Interviewer: The target is a chitin-binding type-3 domain-containing protein from Rhizoctonia solani, or possibly one domain of it: MSSISEWRSDVPYTAGSVVTYQGRKWTAKQWNQNEAPGGASGAWTSSQASALSEWSSTTPYTAGSVVSYNHHKWTAKEWNQNQVPGGPSGVWTDNGAH

The starting design is an 85-residue minibinder: SEEEKEAKYAEMREKFAAMLPQMSARDVVNAIKNYARNGILEEFRGVFRDYIRKNRDELIAIAEEEIAKSGDENLRKALRFIRAQ

This is the structural model for those sequences.
């Protein structure tokens, strides 16, 4: 389980601080407070290594959703729910081991 | 167990219903296809009924378009379901 904390608006951050926000990792470019990752200020740089949620059989996914399952990353081809990655439906593209 | 299965379907219905107001009609056709493929479409009849009745012609047009492209059996099941509401 990752130890990186979710971004909070009331916490001051220094350059190099790492947080999660909306399923992605962000690194602070400079001291900031109350600057949301991905916001207009540009105070945060996103990481390609996002915090990936494990696939859930009850979660609906839209096209482009990315999940982990069985140590692989998977991208949804279309809206789906209760379709296991690697299963017979074929709605998940295997992005390889993760 | 049957109780666990019913609890899972209830959770799926709740999560789907929360998303429905923001879904495009094409996404809704894909959702109906998805539940037909899962064999559980009847478990979701109640959550689809009002939407389908309001949007029937658009949903039929999308389903027919996609069937023409793929011939997908579950899209044909989805179309029959849409027409029956």
């Amino acid at each position: 389980m990752s130890s990186i904390s979710e971004w909070r608006s009331d916490v001051p951050y220094t350059a190099g601080s790492v947080v999660t926000y909306q399923g992605r990792k962000w690194t602070a470019k400079q001291w900031n407070q109350n600057e949301a990752p991905g916001g207009a200020s540009g105070a945060w740089t996103s990481s390609q290594a996002s915090a990936l949620s494990e696939w859930s059989s009850t979660t609906p996914y839209t096209a482009g959703s990315v999940v982990s399952y069985n140590h692989h990353k998977w991208t949804a081809k279309e809206w789906n729910q209760n379709q296991v990655p690697g299963g017979p439906s074929g709605v998940w593209t295997d992005n390889g081991a993760h | 167990s049957e109780e666990e299965k019913e609890a899972k379907y209830a959770e799926m219905r709740e999560k789907f219903a929360a998303m429905l107001p923001q879904m495009s009609a094409r996404d809704v056709v894909n959702a109906i296809k998805n539940y037909a493929r899962n064999g559980i479409l009847e478990e979701f009849r109640g959550v689809f009924r009002d939407y389908i009745r309001k949007n029937r012609d658009e949903l039929i047009a999308i389903a027919e378009e996609e069937i023409a492209k793929s011939g997908d059996e579950n899209l044909r099941k989805a179309l029959r379901f849409i027409r029956a509401q």

How does it sit on the target?

Designer: The binder is helical, and the prediction cannot place it with confidence. All the structures and outcomes we discuss are computed, not measured.

Interviewer: The first round is Phe44Leu, in the binder's helix 3. What happens?

Designer: Without a reliable pose, Phe44 has no contacts to describe. The variant ranks about the same. Its placement is still uncertain, and the starting design remains the running best.

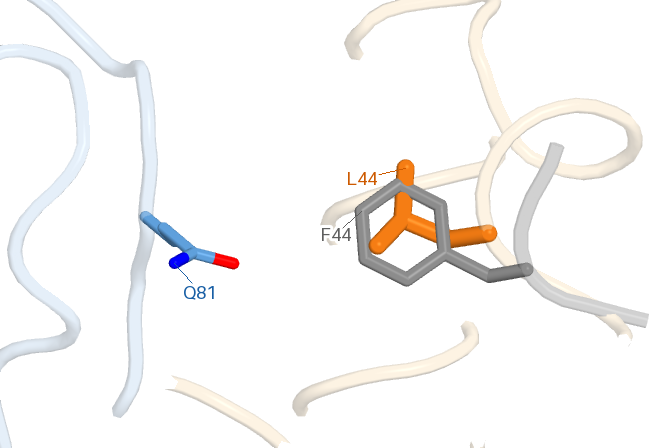
Phe44Leu near target Gln81, with the old side chain gray, the new one orange and target residues blue. In every panel, a dashed line is a polar contact in that particular model; the text goes by what most predictions agree on, which may be fewer bonds.

Interviewer: What about Asn30Leu + Glu66Met, in helices 2 and 3?

Designer: Neither old residue has a known partner. Predicted binding is far stronger, and this becomes the running best. The binder now has a defined pose, with Leu30 against target Glu78 and Met66 making no consistent target contact. Leucine may suit the carbon stretch of the glutamate side chain, but the swaps come together, so neither can take the credit alone.

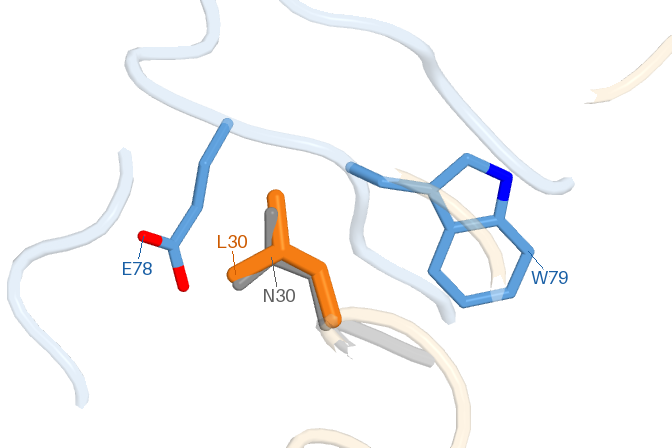
Asn30Leu with target Glu78 and Trp79.

Interviewer: How does Asp27Tyr + Leu30Ile fare?

Designer: In helix 2, Asp27 rests against target Trp79 and Leu30 against Glu78. The pair ranks far worse and is dropped. The binder can no longer be placed confidently. Tyrosine may be too bulky there, or isoleucine, which branches next to the backbone, may fit the helix poorly.

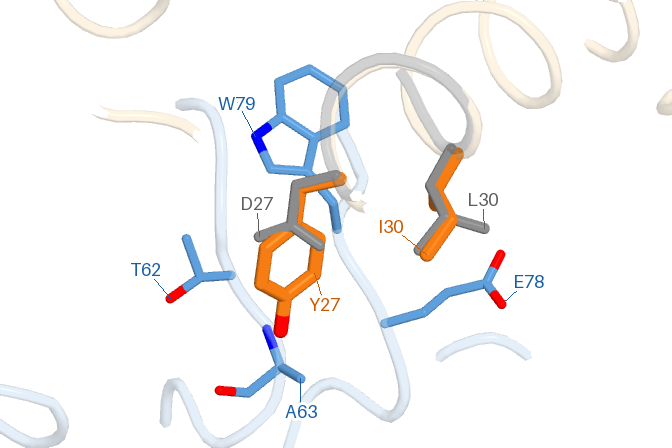
Asp27Tyr + Leu30Ile laid onto the earlier pose, with target Thr62, Ala63, Glu78 and Trp79.

Interviewer: And Glu11Pro + Asn38Arg?

Designer: Glu11, in helix 1, lies against target Thr58 and hydrogen-bonds to it. Asn38, in helix 2, hydrogen-bonds to target Gln83 and the backbone of Asn82. This variant is predicted to bind far worse, so the running best stands. No dependable pose emerges. Proline tends to break helices, and arginine may be too long to replace asparagine's bonds; either could be responsible.

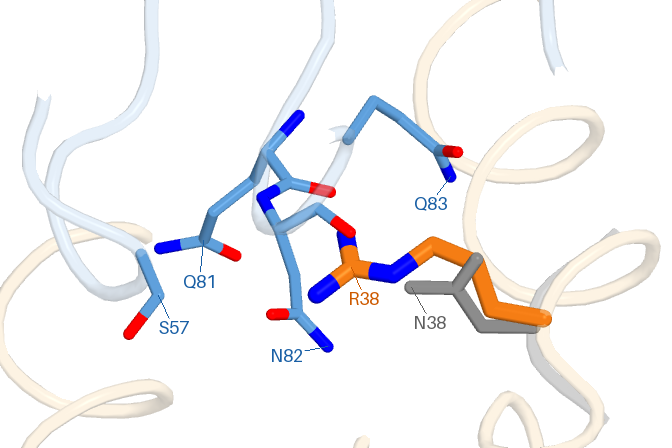
Asn38Arg laid onto the earlier pose, with target Ser57, Gln81, Asn82 and Gln83.

Interviewer: What does Lys33Thr do?

Designer: Lys33, in helix 2, forms a salt bridge with target Glu78. The swap is expected to hurt a great deal, and lysine stays. Thr33 has no lasting hold on the target. Binder Met19 and Asp27 also leave Trp79, and Leu30 leaves Glu78, although binder Lys15 gains packing and a hydrogen bond with Thr59. The salt bridge seems to hold the neighbouring contacts in place.

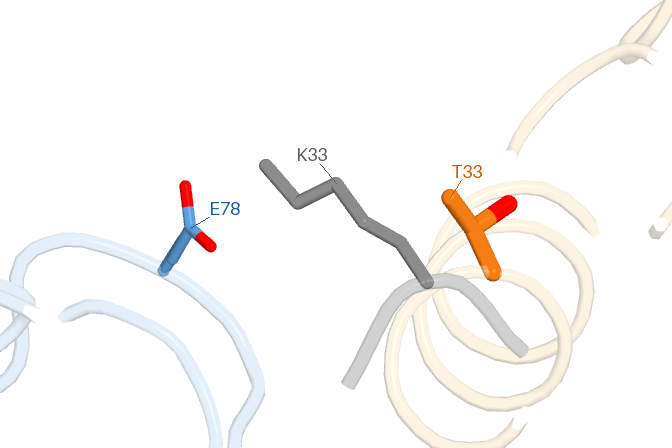
Lys33Thr with target Glu78.

Interviewer: How about Asp27Tyr + Leu30Lys?

Designer: Again the starting contacts are Asp27 with target Trp79 and Leu30 with Glu78. The variant is far inferior by the score and is set aside. Its pose is uncertain, even though lysine could in principle pair with Glu78. Tyr27 is a suspect, being common to both variants at these positions, but it never appears alone.

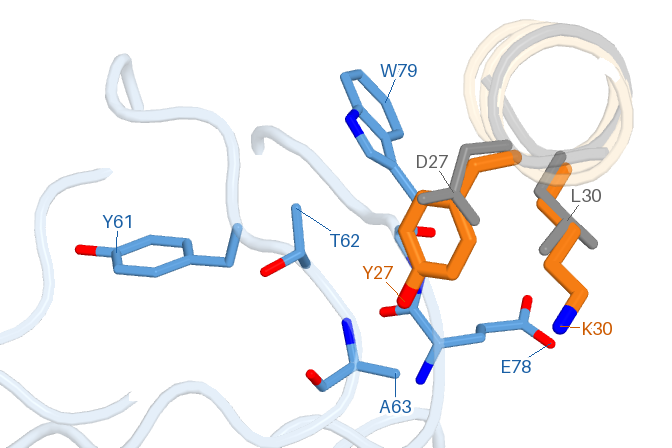
Asp27Tyr + Leu30Lys laid onto the earlier pose, with target Tyr61, Thr62, Ala63, Glu78 and Trp79.

Interviewer: What comes of Arg37Met?

Designer: Arg37, in helix 2, also makes a salt bridge to target Glu78, and it leans on Ser89. Methionine ranks worse, so arginine is kept. Met37 only grazes target Gln83 and Val91. It has much of arginine's length but no charge, which suggests that the pairing with Glu78 is what matters.

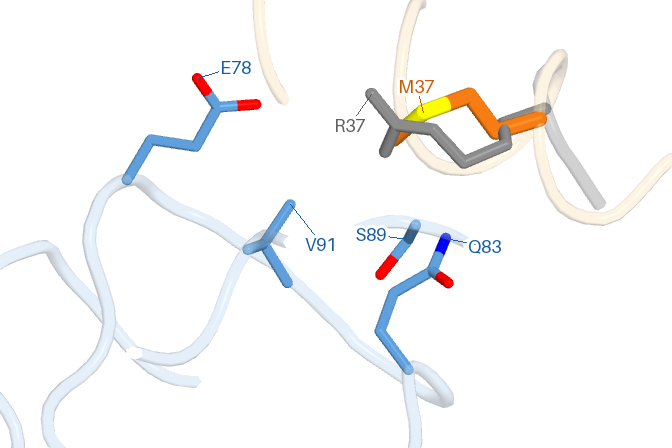
Arg37Met with target Glu78, Gln83, Ser89 and Val91.

Interviewer: Take Ala31Lys + Asn38Gly, both in helix 2.

Designer: Ala31 sits against target Trp79, while Asn38 bonds to Gln83 and the Asn82 backbone. Predicted binding is far weaker, and neither swap is retained. The binder loses its defined position. Lysine may crowd the tryptophan, while glycine removes the side-chain hydrogen bonds and can loosen a helix. This round cannot separate those effects.

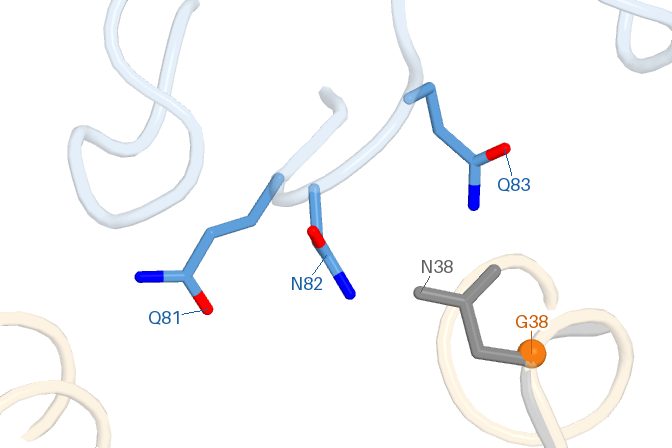
Asn38Gly laid onto the earlier pose, with target Gln81, Asn82 and Gln83.

Interviewer: And Ile32Leu?

Designer: Ile32 is in helix 2 but has no regular contact with the target. The variant ranks better and becomes the running best. Leu32 makes no such contact either, so the interface does not explain the gain. Leucine generally favors a helix more than isoleucine does, and may steady this one.

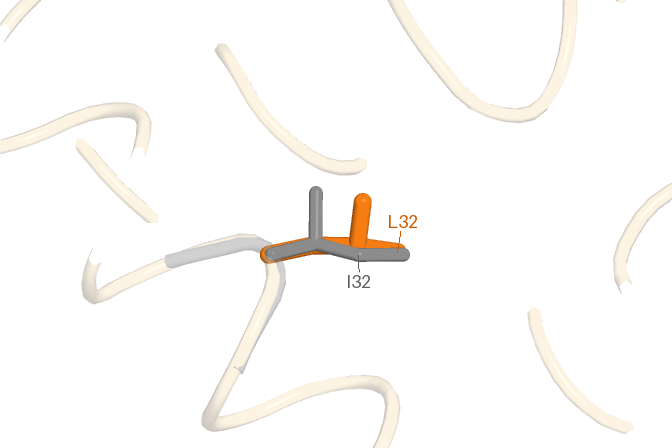
Ile32Leu, with no target residue close enough to be drawn.

Interviewer: What is the effect of Leu30Ala?

Designer: Leu30 is the residue lying along target Glu78. With alanine the design is predicted to bind worse, so Leu30 stays. Ala30 just brushes Trp79 and no longer covers Glu78, probably because it is too short. This isolates position 30 and shows that the leucine side chain contributes to the prediction.

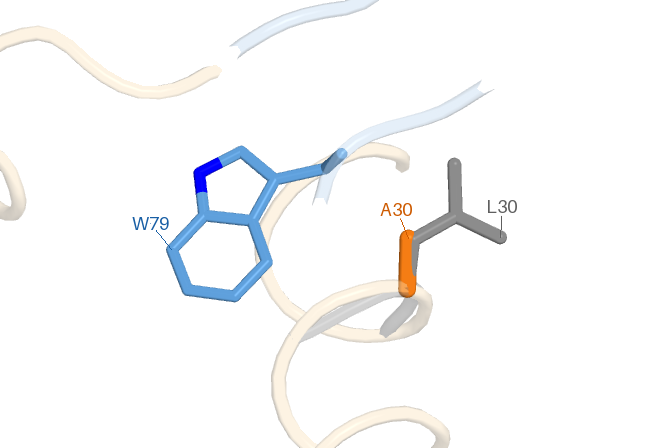
Leu30Ala with target Trp79, the old binder laid onto the new pose.

Interviewer: Where does Phe16Val lead?

Designer: Phe16, in helix 1, presses against target Trp79. Valine is superior by the score and joins the running best. Val16 still touches Trp79, and binder Lys15 gains a hydrogen bond to target Thr59. The smaller side chain may let helix 1 settle more comfortably while keeping a nonpolar surface against the ring.

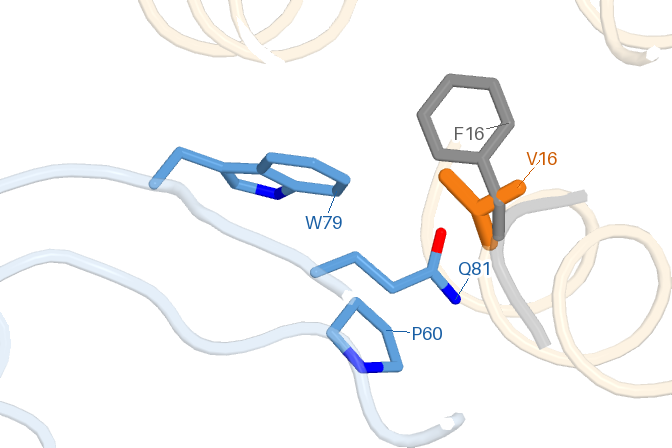
Phe16Val with target Pro60, Trp79 and Gln81.

Interviewer: What about Lys15Leu + Lys33Glu?

Designer: Lys15, in helix 1, hydrogen-bonds to target Thr58 and Thr59 and lies across Thr58 and Pro60. Lys33 pairs with Glu78. Together the swaps rank far worse, and both lysines stay. Leu15 keeps the packing but loses the hydrogen bonds, while Glu33 puts a negative charge beside Glu78. Repulsion would fit the earlier result with Thr33, though the lost bonds may matter too.

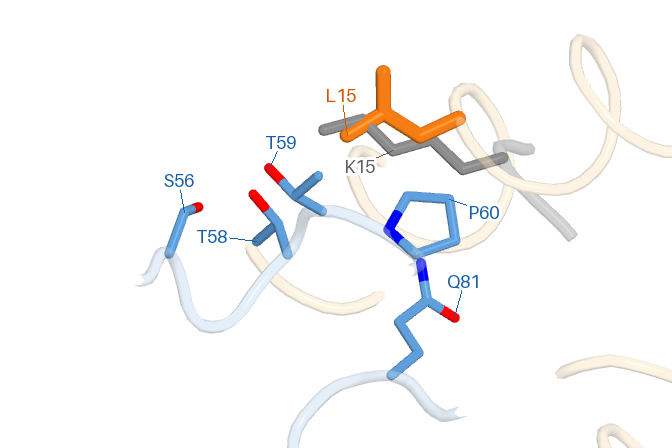
Lys15Leu with target Ser56, Thr58, Thr59, Pro60 and Gln81.

Interviewer: How does Met19Lys + Arg37Thr turn out?

Designer: Met19, in helix 1, nestles among target Pro60, Thr62 and Trp79. Arg37 contacts Glu78 and Ser89. The combination is expected to hurt badly and is not carried forward. The prediction finds no reliable placement. Lysine brings charge to a largely nonpolar patch, and threonine cannot form the salt bridge, so both may contribute.

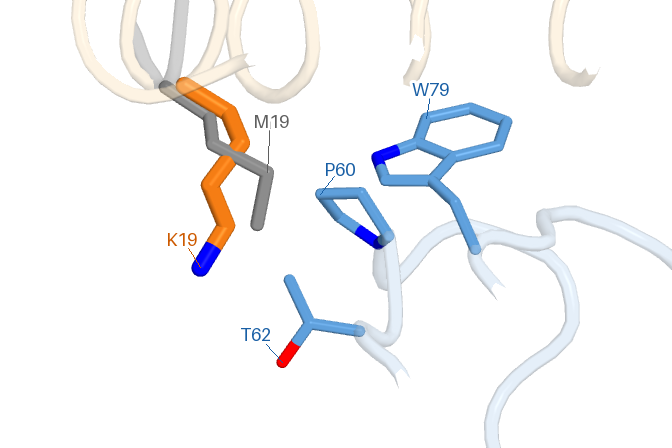
Met19Lys with target Pro60, Thr62 and Trp79.

Interviewer: And Met12Leu?

Designer: Met12, in helix 1, touches target Thr58, Gln81 and Asn82, and its backbone hydrogen-bonds to Gln81. Predicted binding is much weaker with leucine, so methionine remains. Leu12 packs only against Gln81. Binder Lys8 loses its bond to Asn82, and Glu11 loses its hold on Thr58. Binder Lys15 and Asn38 gain bonds to the backbones of Thr58 and Gln81, respectively, which apparently do not compensate. Methionine's flexible, unbranched chain probably spans this gap in a way leucine cannot.

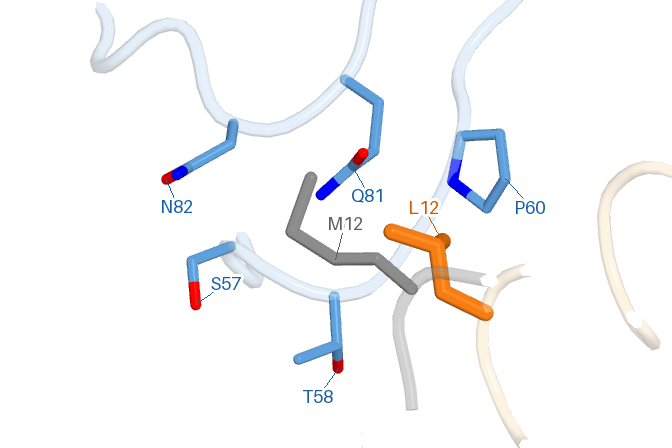
Met12Leu with target Ser57, Thr58, Pro60, Gln81 and Asn82.

Interviewer: What happens with Met23Ala + Ala31Ile?

Designer: Met23, in the loop between helices 1 and 2, and Ala31 both touch target Trp79. The variant ranks far worse, leaving the running best unchanged. Its position on the target becomes uncertain. Alanine may leave a gap on one side of the ring while isoleucine crowds another. Crowding would also fit Lys31, but neither swap at that position appears by itself.

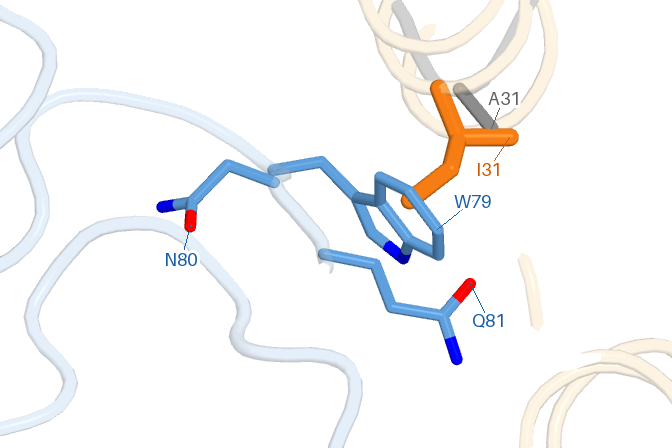
Ala31Ile laid onto the earlier pose, with target Trp79, Asn80 and Gln81.

Interviewer: How does Glu11His compare?

Designer: Glu11 both touches and hydrogen-bonds to target Thr58. Histidine is inferior by the score, so glutamate is kept. His11 retains the packing without the hydrogen bond. Its rigid ring probably cannot reach the threonine at a suitable angle.

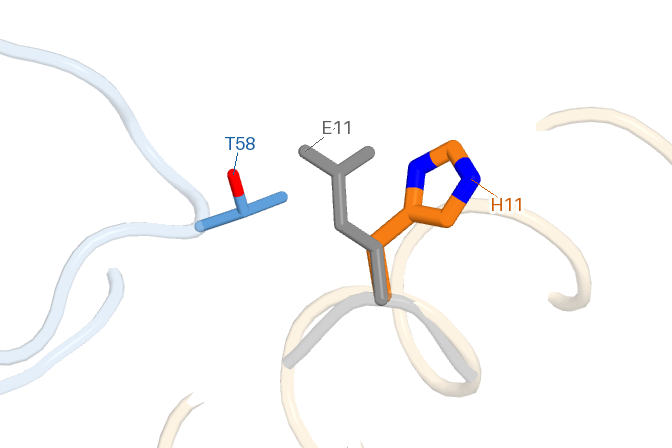
Glu11His with target Thr58.

Interviewer: Which design is best overall?

Designer: The one carrying Phe16Val + Asn30Leu + Ile32Leu + Glu66Met. It ranks far better than the start and has a confidently predicted interface. Its sequence is: SEEEKEAKYAEMREKVAAMLPQMSARDVVLALKNYARNGILEEFRGVFRDYIRKNRDELIAIAEEMIAKSGDENLRKALRFIRAQ

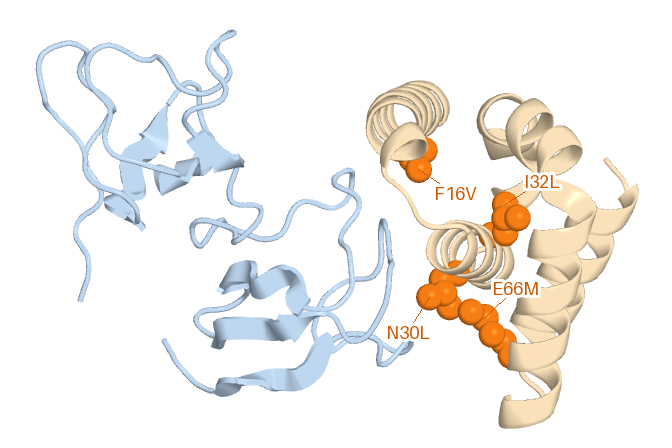
The final complex, with the target pale blue, the binder pale orange and the side chains that differ from the start as orange spheres.

Interviewer: So what does this target want from a binder?

Designer: The predictions favor two helices laid across its loops, enclosing Trp79. Binder Val16, Met19, Met23, Asp27, Ala31, Asn34 and Tyr35 surround that residue. Valine is preferred to phenylalanine at 16, and paired swaps suggest, less firmly, keeping methionine at 19 and 23 and small residues at 27 and 31.

At target Glu78, they favor long, positive side chains, binder Lys33 and Arg37, with Leu30 packed alongside. Around target Thr58 to Pro60, they favor flexible residues that pack and hydrogen-bond, Glu11 and Lys15, with Met12 reaching across to Gln81 and Asn82. Binder Lys8, Asn34, Tyr35 and Asn38 supply hydrogen bonds along target Gln81 to Gln83, though none is varied alone. Behind the interface, leucine is preferred to isoleucine at 32.

The predictions argue against removing or reversing the positive charges facing Glu78, shrinking Leu30, substituting leucine for Met12 or giving up Glu11's hydrogen bond. More tentatively, they warn against proline in helix 1 and against added bulk or charge beside Trp79.